# Fitting Two Helices to an Exposed Sheet

How do you cover aromatic side chains on an open sheet while also satisfying the charged groups around them? That is the problem posed by our target, an S4-like RNA binding protein from Mycoplasmatota, or possibly one domain of it. Every structure and binding outcome here is computed rather than measured.

The target: MELPIKTESIKISQVLKMCNIVETGGQSKMFLENNVVTINGKRTISKSSKARPGDFIWINDKEVIEIVEVY

Our starting minibinder, 85 residues long: MKSIEEIEKEVQKSFQELLEKIRNGEITEKDVEVLKEVKEMLKELSERPMTIKVAELERVYRRIIEQIIKKNPDLAEPLEELLKQ

This is the structural model for those sequences.
């Protein structure tokens, strides 16, 4: 799945919300603690961790999200 | 003999190294050879019962090649051949 962003970076908590994995930023913290989420292979547990265009986010080694640049 | 899990880990390690090189502007012609090796590993995985993870690994492989071409257009011709299968 591709997630277009207009900014130079995006917080992982916002990625989870935009992809409908969680409903709130508070739920993002619980999700990251209970699931294996990586940004380009580096495990993240901080909801404020950032991804940039070209990064791949893996969730539990099965779902992958690519952050892409909006035009 | 390598297990499915070992092959998947090697593919992921190669992806991590390639993505770091893309970010740092360190991609060279040698990385085209790395991508050929990854393609063979993905082919070996596809000869075994398909899983959702194999399909996602193939998608990421294609996306990595497209990212490389965007930043390294001089490598486009050999990389486009890899995309054609």
């Amino acid at each position: 799945m591709e997630l277009p962003i207009k900014t130079e970076s995006i917080k992982i908590s916002q990625v989870l919300k935009m992809c409908n994995i969680v409903e709130t930023g508070g739920q993002s913290k619980m999700f990251l603690e209970n699931n294996v989420v990586t940004i380009n292979g580096k495990r993240t547990i901080s909801k404020s961790s950032k991804a940039r265009p070209g990064d791949f986010i893996w969730i539990n080694d099965k779902e992958v999200i690519e952050i892409v640049e909006v035009y | 003999m390598k297990s499915i899990e070992e092959i998947e880990k090697e593919v992921q390690k190669s992806f991590q190294e390639l993505l770091e090189k893309i970010r740092n502007g360190e991609i060279t012609e040698k990385d085209v050879e790395v991508l050929k090796e990854v393609k063979e590993m993905l082919k070996e995985l596809s000869e075994r019962p398909m899983t959702i993870k194999v399909a996602e690994l193939e998608r990421v492989y294609r996306r990595i090649i497209e990212q490389i071409i965007k930043k390294n257009p001089d490598l486009a011709e050999p990389l486009e051949e890899l995309l054609k299968q």

Binder helices 1 and 3 lie across the target's F56, W58 and V64, a patch bordered by its R52, D55, D61 and E66. Each variant makes swaps in the best binder so far, the incumbent, and is judged against it.

## Around the target's F56

We begin with L to F at position 19, in helix 1: a large predicted regression. The leucine rests against target F56, and with phenylalanine the binder cannot be placed reliably. The ring may be too bulky here.

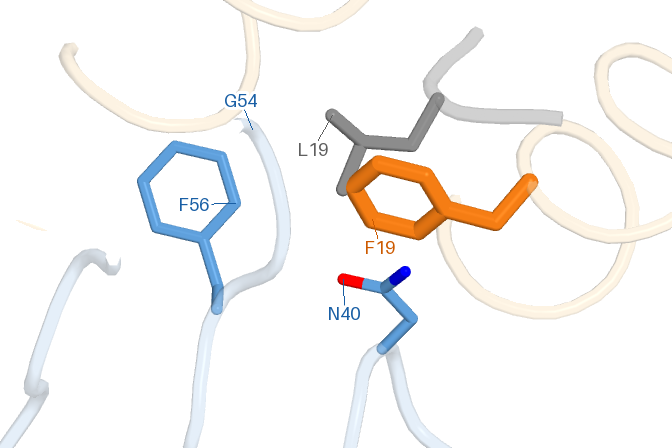
L to F at position 19 beside target N40, G54 and F56, with the old side chain gray, the new orange and the target's residues blue. Here and below, any dashes link polar atoms that lie close in one sampled model; only those that persist from model to model count as bonds in the text.

What V to S at position 60 does to predicted binding is reduce it sharply. This helix 3 valine touches target F56, W58 and V64, and the serine variant has no dependable docking arrangement. A small hydroxyl probably makes poor cover for so greasy a patch.

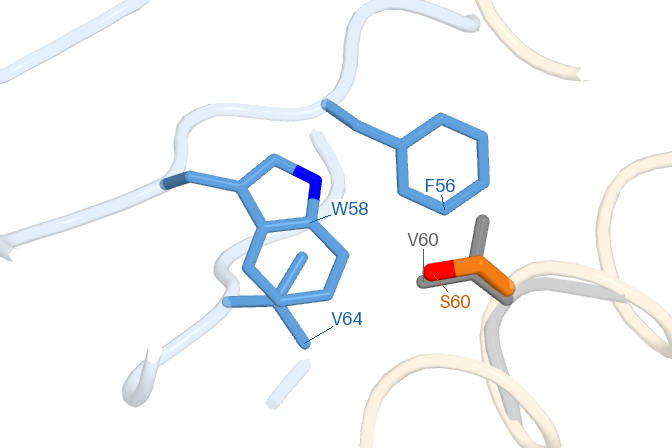
V to S at position 60, laid onto the earlier pose, with target F56, W58 and V64.

Relative to the incumbent, R to W at position 59 makes a far better predicted binder. Arginine, in helix 3, only grazes target M1, whereas tryptophan spreads across target M1, E2, F56, V64 and E66. Its broad ring plausibly buries surface that was going unused. We carry it forward.

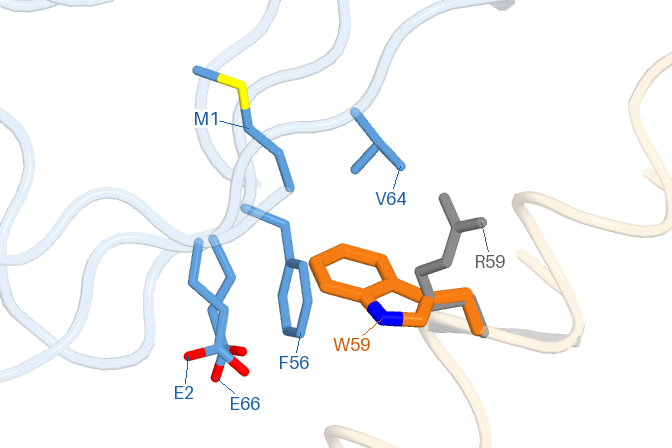
R to W at position 59, with target M1, E2, F56, V64 and E66.

The variant with R to V at position 63 is predicted to bind far worse. One turn along from the new tryptophan, arginine lies against target F56 and forms salt bridges with target E2 and E66. Valine has neither the reach nor the charge, which may be why no convincing complex emerges.

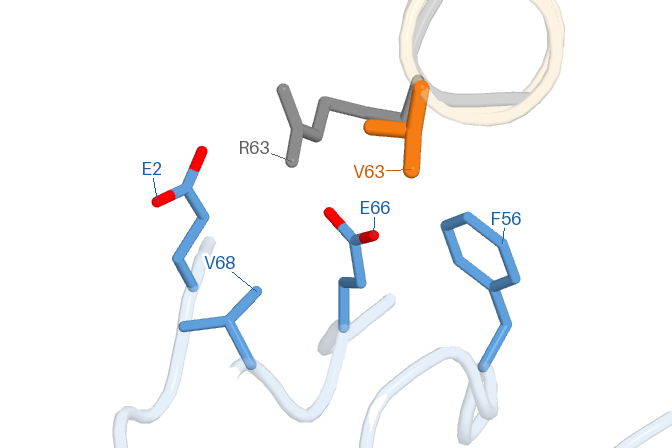
R to V at position 63, laid onto the earlier pose, with target E2, F56, E66 and V68.

## The two ends of helix 3

Take I to T at position 52 with E to L at position 56: the pair seems to help predicted binding. Position 52, in a loop, makes no lasting target contact either way. At 56, leucine keeps glutamate's contacts with target W58 and V64 and adds target K62. A nonpolar side chain may suit that surface better, though we cannot apportion the credit. Both swaps stay.

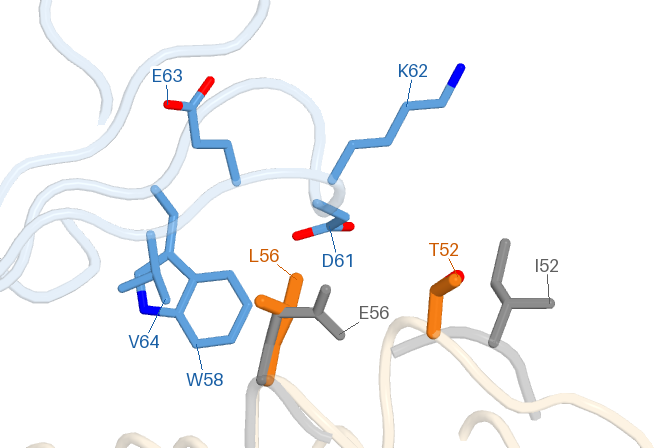
E to L at position 56 and I to T at position 52, with target W58, K62 and V64.

For Q to G at position 67 with K to D at position 70, the computed outlook is strongly negative. Glutamine hydrogen-bonds to the target's G54 backbone and E66, while lysine pairs with target E69. Neither replacement holds a contact. Glycine may also loosen the helix, and aspartate brings negative charge toward an acidic edge.

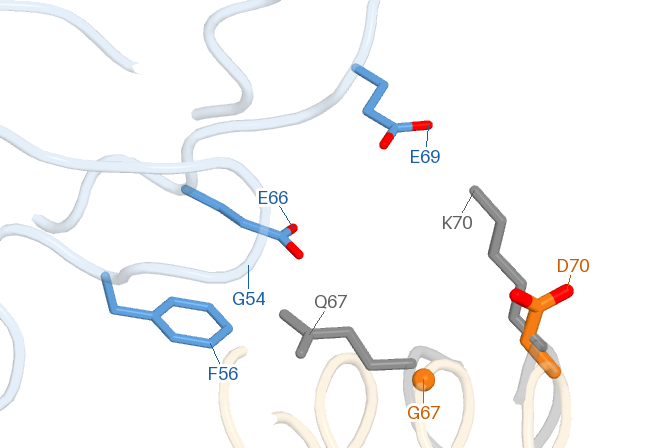
Q to G at position 67 and K to D at position 70, with target G54, E66 and E69.

## The target's N40 loop and W58

Next is Q to N at position 16: essentially no predicted change. This helix 1 glutamine leans on target N40, while the shorter asparagine just brushes target N40 and G41. That packing apparently contributes little, and the incumbent stays.

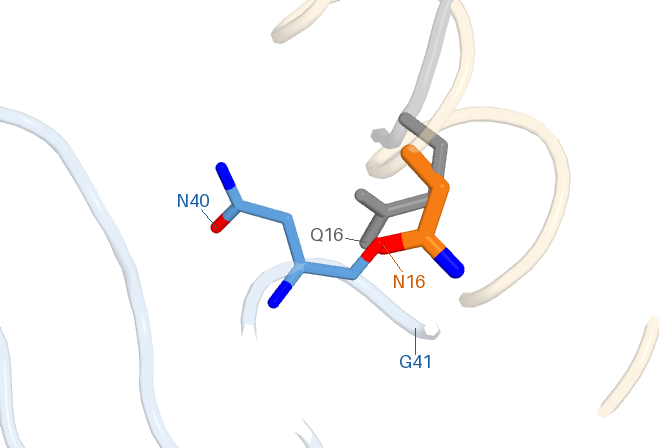
Q to N at position 16, with target N40 and G41.

What Q to Y at position 12 and L to E at position 57 do together is reduce predicted binding. Both original residues touch target W58. Tyrosine keeps that contact, reaches target G41 and hydrogen-bonds to target T38, but glutamate scarcely meets the tryptophan. Lost nonpolar cover could matter, although either swap might be responsible.

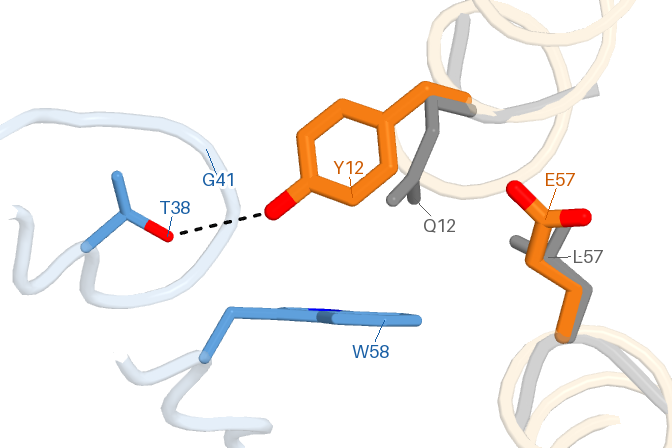
Q to Y at position 12 and L to E at position 57, with target T38, G41 and W58.

## Across the face of the sheet

Relative to the incumbent, Q to M at position 16 with W to K at position 59 makes a far poorer predicted binder. Methionine touches target N40 just as glutamine does. Lysine, however, trades tryptophan's broad footprint for a glancing touch on target V64, and binder L56 loses that valine too. I suspect the missing ring, though the swaps come together.

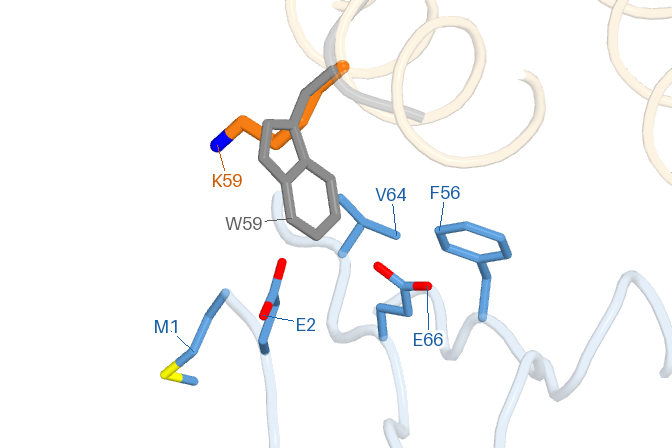
W to K at position 59, with target M1, E2, F56, V64 and E66.

The variant with only Q to Y at position 12 is predicted to bind worse. Either residue meets target W58, and binder L56 even gains target E63, so the contacts don't explain the loss. It does warn us against blaming the earlier tyrosine pair entirely on position 57.

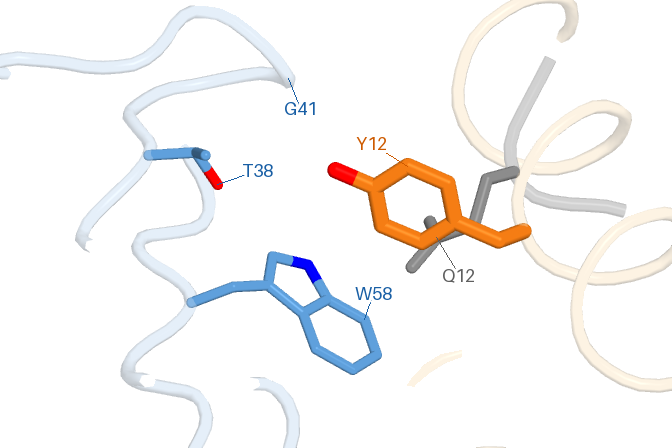
Q to Y at position 12, with target T38, G41 and W58.

Now K to N at position 53 with V to W at position 60: this seems to hurt predicted binding badly. In the incumbent, lysine forms a salt bridge with target D61, and valine nestles among target F56, W58 and V64. The variant has no trustworthy placement. Crowding at the centre, the lost charge, or both could account for that.

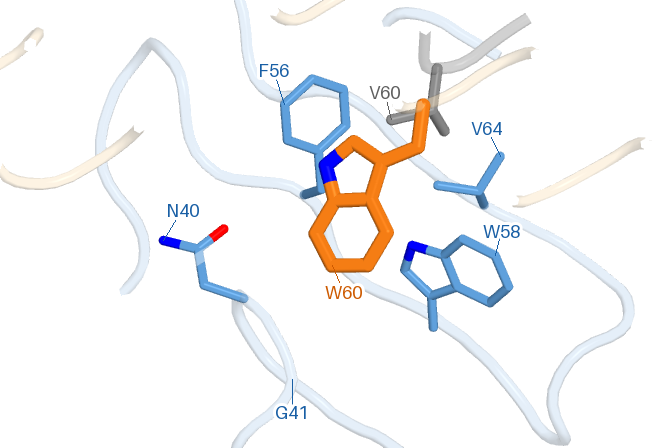
V to W at position 60, with target N40, G41, F56, W58 and V64.

## Beside the target's G54 and D55

For Q to P at position 67, the computed outlook is strongly negative. Glutamine bonds to target G54 and E66, and with proline the binding geometry becomes uncertain. Proline cannot donate those hydrogen bonds and probably distorts helix 3.

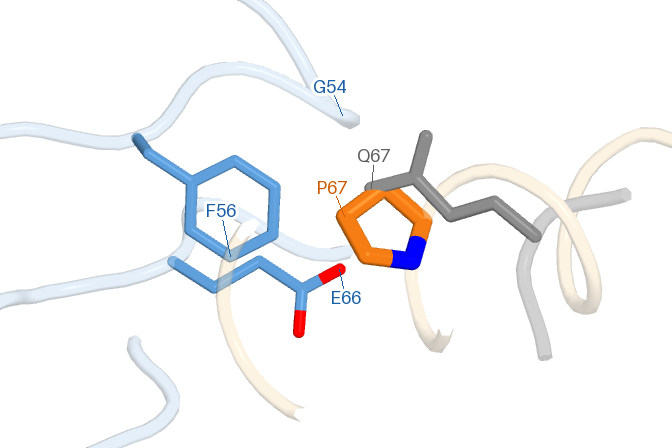
Q to P at position 67, laid onto the earlier pose, with target G54, F56 and E66.

Then comes L to V at position 19: a predicted improvement. Valine keeps leucine's contact with target F56 and adds target N40. Nearby, binder Q16 reaches target G41, and binder E20 hydrogen-bonds to target N40. There are apparent costs, as E20 approaches the like-charged target D55 and binder K70 loses its bridge to target E69. Perhaps a smaller residue lets helix 1 settle closer, which would fit the phenylalanine result. Valine joins the incumbent.

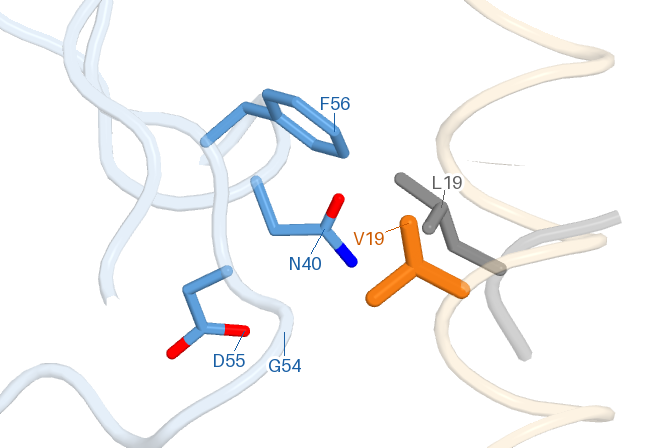
L to V at position 19, with target N40, G54, D55 and F56.

What V to L at position 19 and Q to R at position 67 do is greatly reduce predicted binding. Leucine gives up target N40, and binder E20 and R23 lose their hydrogen bonds to the target's N40 and P53 backbone, respectively. The new arginine keeps the bond to target G54 and forms a salt bridge with target E66. Undoing the valine likely explains part of the drop; arginine's share is unresolved.

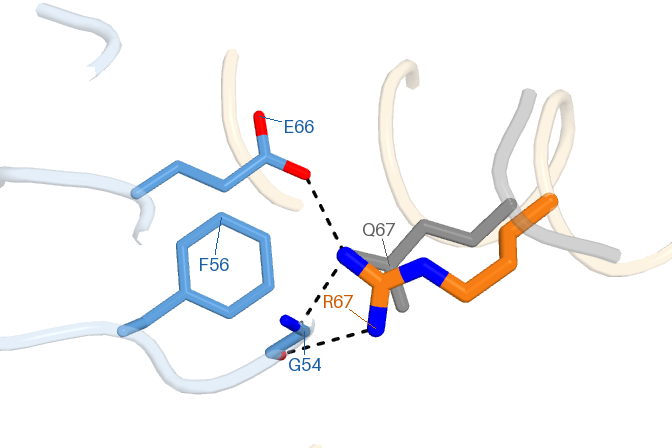
Q to R at position 67, with target G54, F56 and E66.

## The flanks of the aromatic patch

Relative to the incumbent, R to W at position 23 with L to I at position 56 makes a poorer predicted binder. Tryptophan, in helix 1, still touches target R52 and removes a repulsion there, but forfeits the salt bridge to target D55 and the backbone bond to target P53. Isoleucine loses target K62, while binder Q12 and K53 slip off target W58. Either swap could carry the cost.

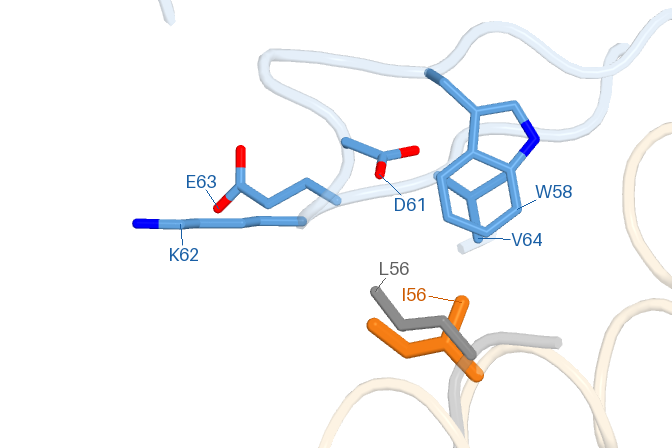
L to I at position 56, with target W58, K62 and V64.

The variant with Q to I at position 12 is predicted to bind worse. Glutamine lies against target W58, whereas isoleucine finds no consistent partner, and a new salt bridge from binder E20 to target R52 evidently fails to compensate. Given the tyrosine result, greater hydrophobicity alone seems not to help here.

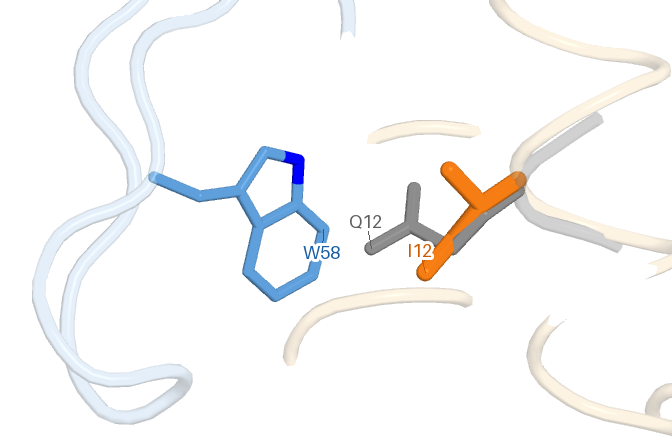
Q to I at position 12, with target W58.

For V to I at position 19 with L to T at position 57, the computed outlook is negative. Isoleucine keeps valine's partners, target N40 and F56. Threonine hardly reaches target W58, and binder Q12 and K53 lose that ring as well. Thinner cover on the tryptophan is a plausible cause, but neither swap is tested alone.

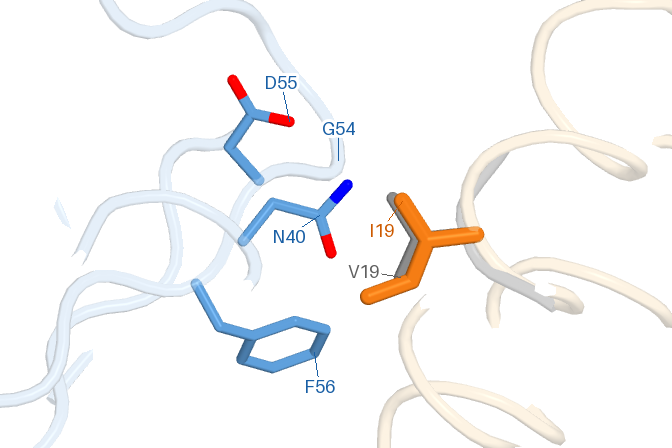
V to I at position 19, with target N40, G54, D55 and F56.

## The whole interface

The best design carries L to V at position 19, I to T at position 52, E to L at position 56 and R to W at position 59. It is predicted to bind far better than the start, with a confidently modelled interface.

Its sequence: MKSIEEIEKEVQKSFQELVEKIRNGEITEKDVEVLKEVKEMLKELSERPMTTKVALLEWVYRRIIEQIIKKNPDLAEPLEELLKQ

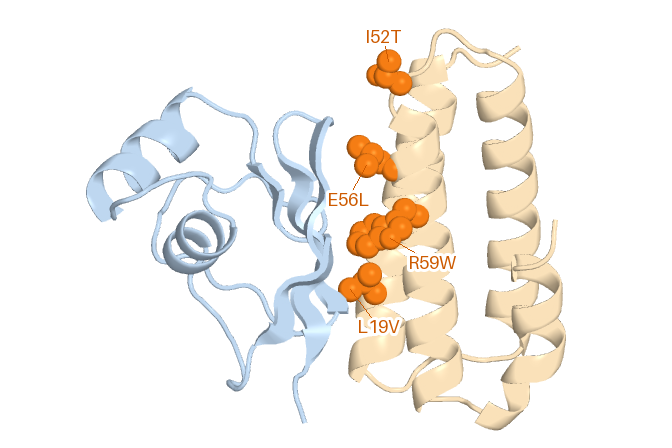
The final complex, target pale blue and binder pale orange, with side chains that differ from the start as orange spheres.

So what does this target want? Over its F56, W58 and V64, the predictions favor nonpolar side chains of the proper size: compact valines at binder positions 19 and 60, and a broad tryptophan at 59. Leucines at 56 and 57 have support only from paired swaps, and binder I64 covers target F56 but is untested.

Around that core, they favor long polar side chains on the binder: arginine at 63 for the target's glutamates, glutamine at 67 for hydrogen bonds, and glutamine at 12 against target W58. Binder R23 and K53, which pair with target aspartates, also look worth keeping, though less certainly.

They argue against phenylalanine at 19, serine and probably bulk at 60, tyrosine or isoleucine at 12, a short uncharged residue at 63, and helix breakers at 67.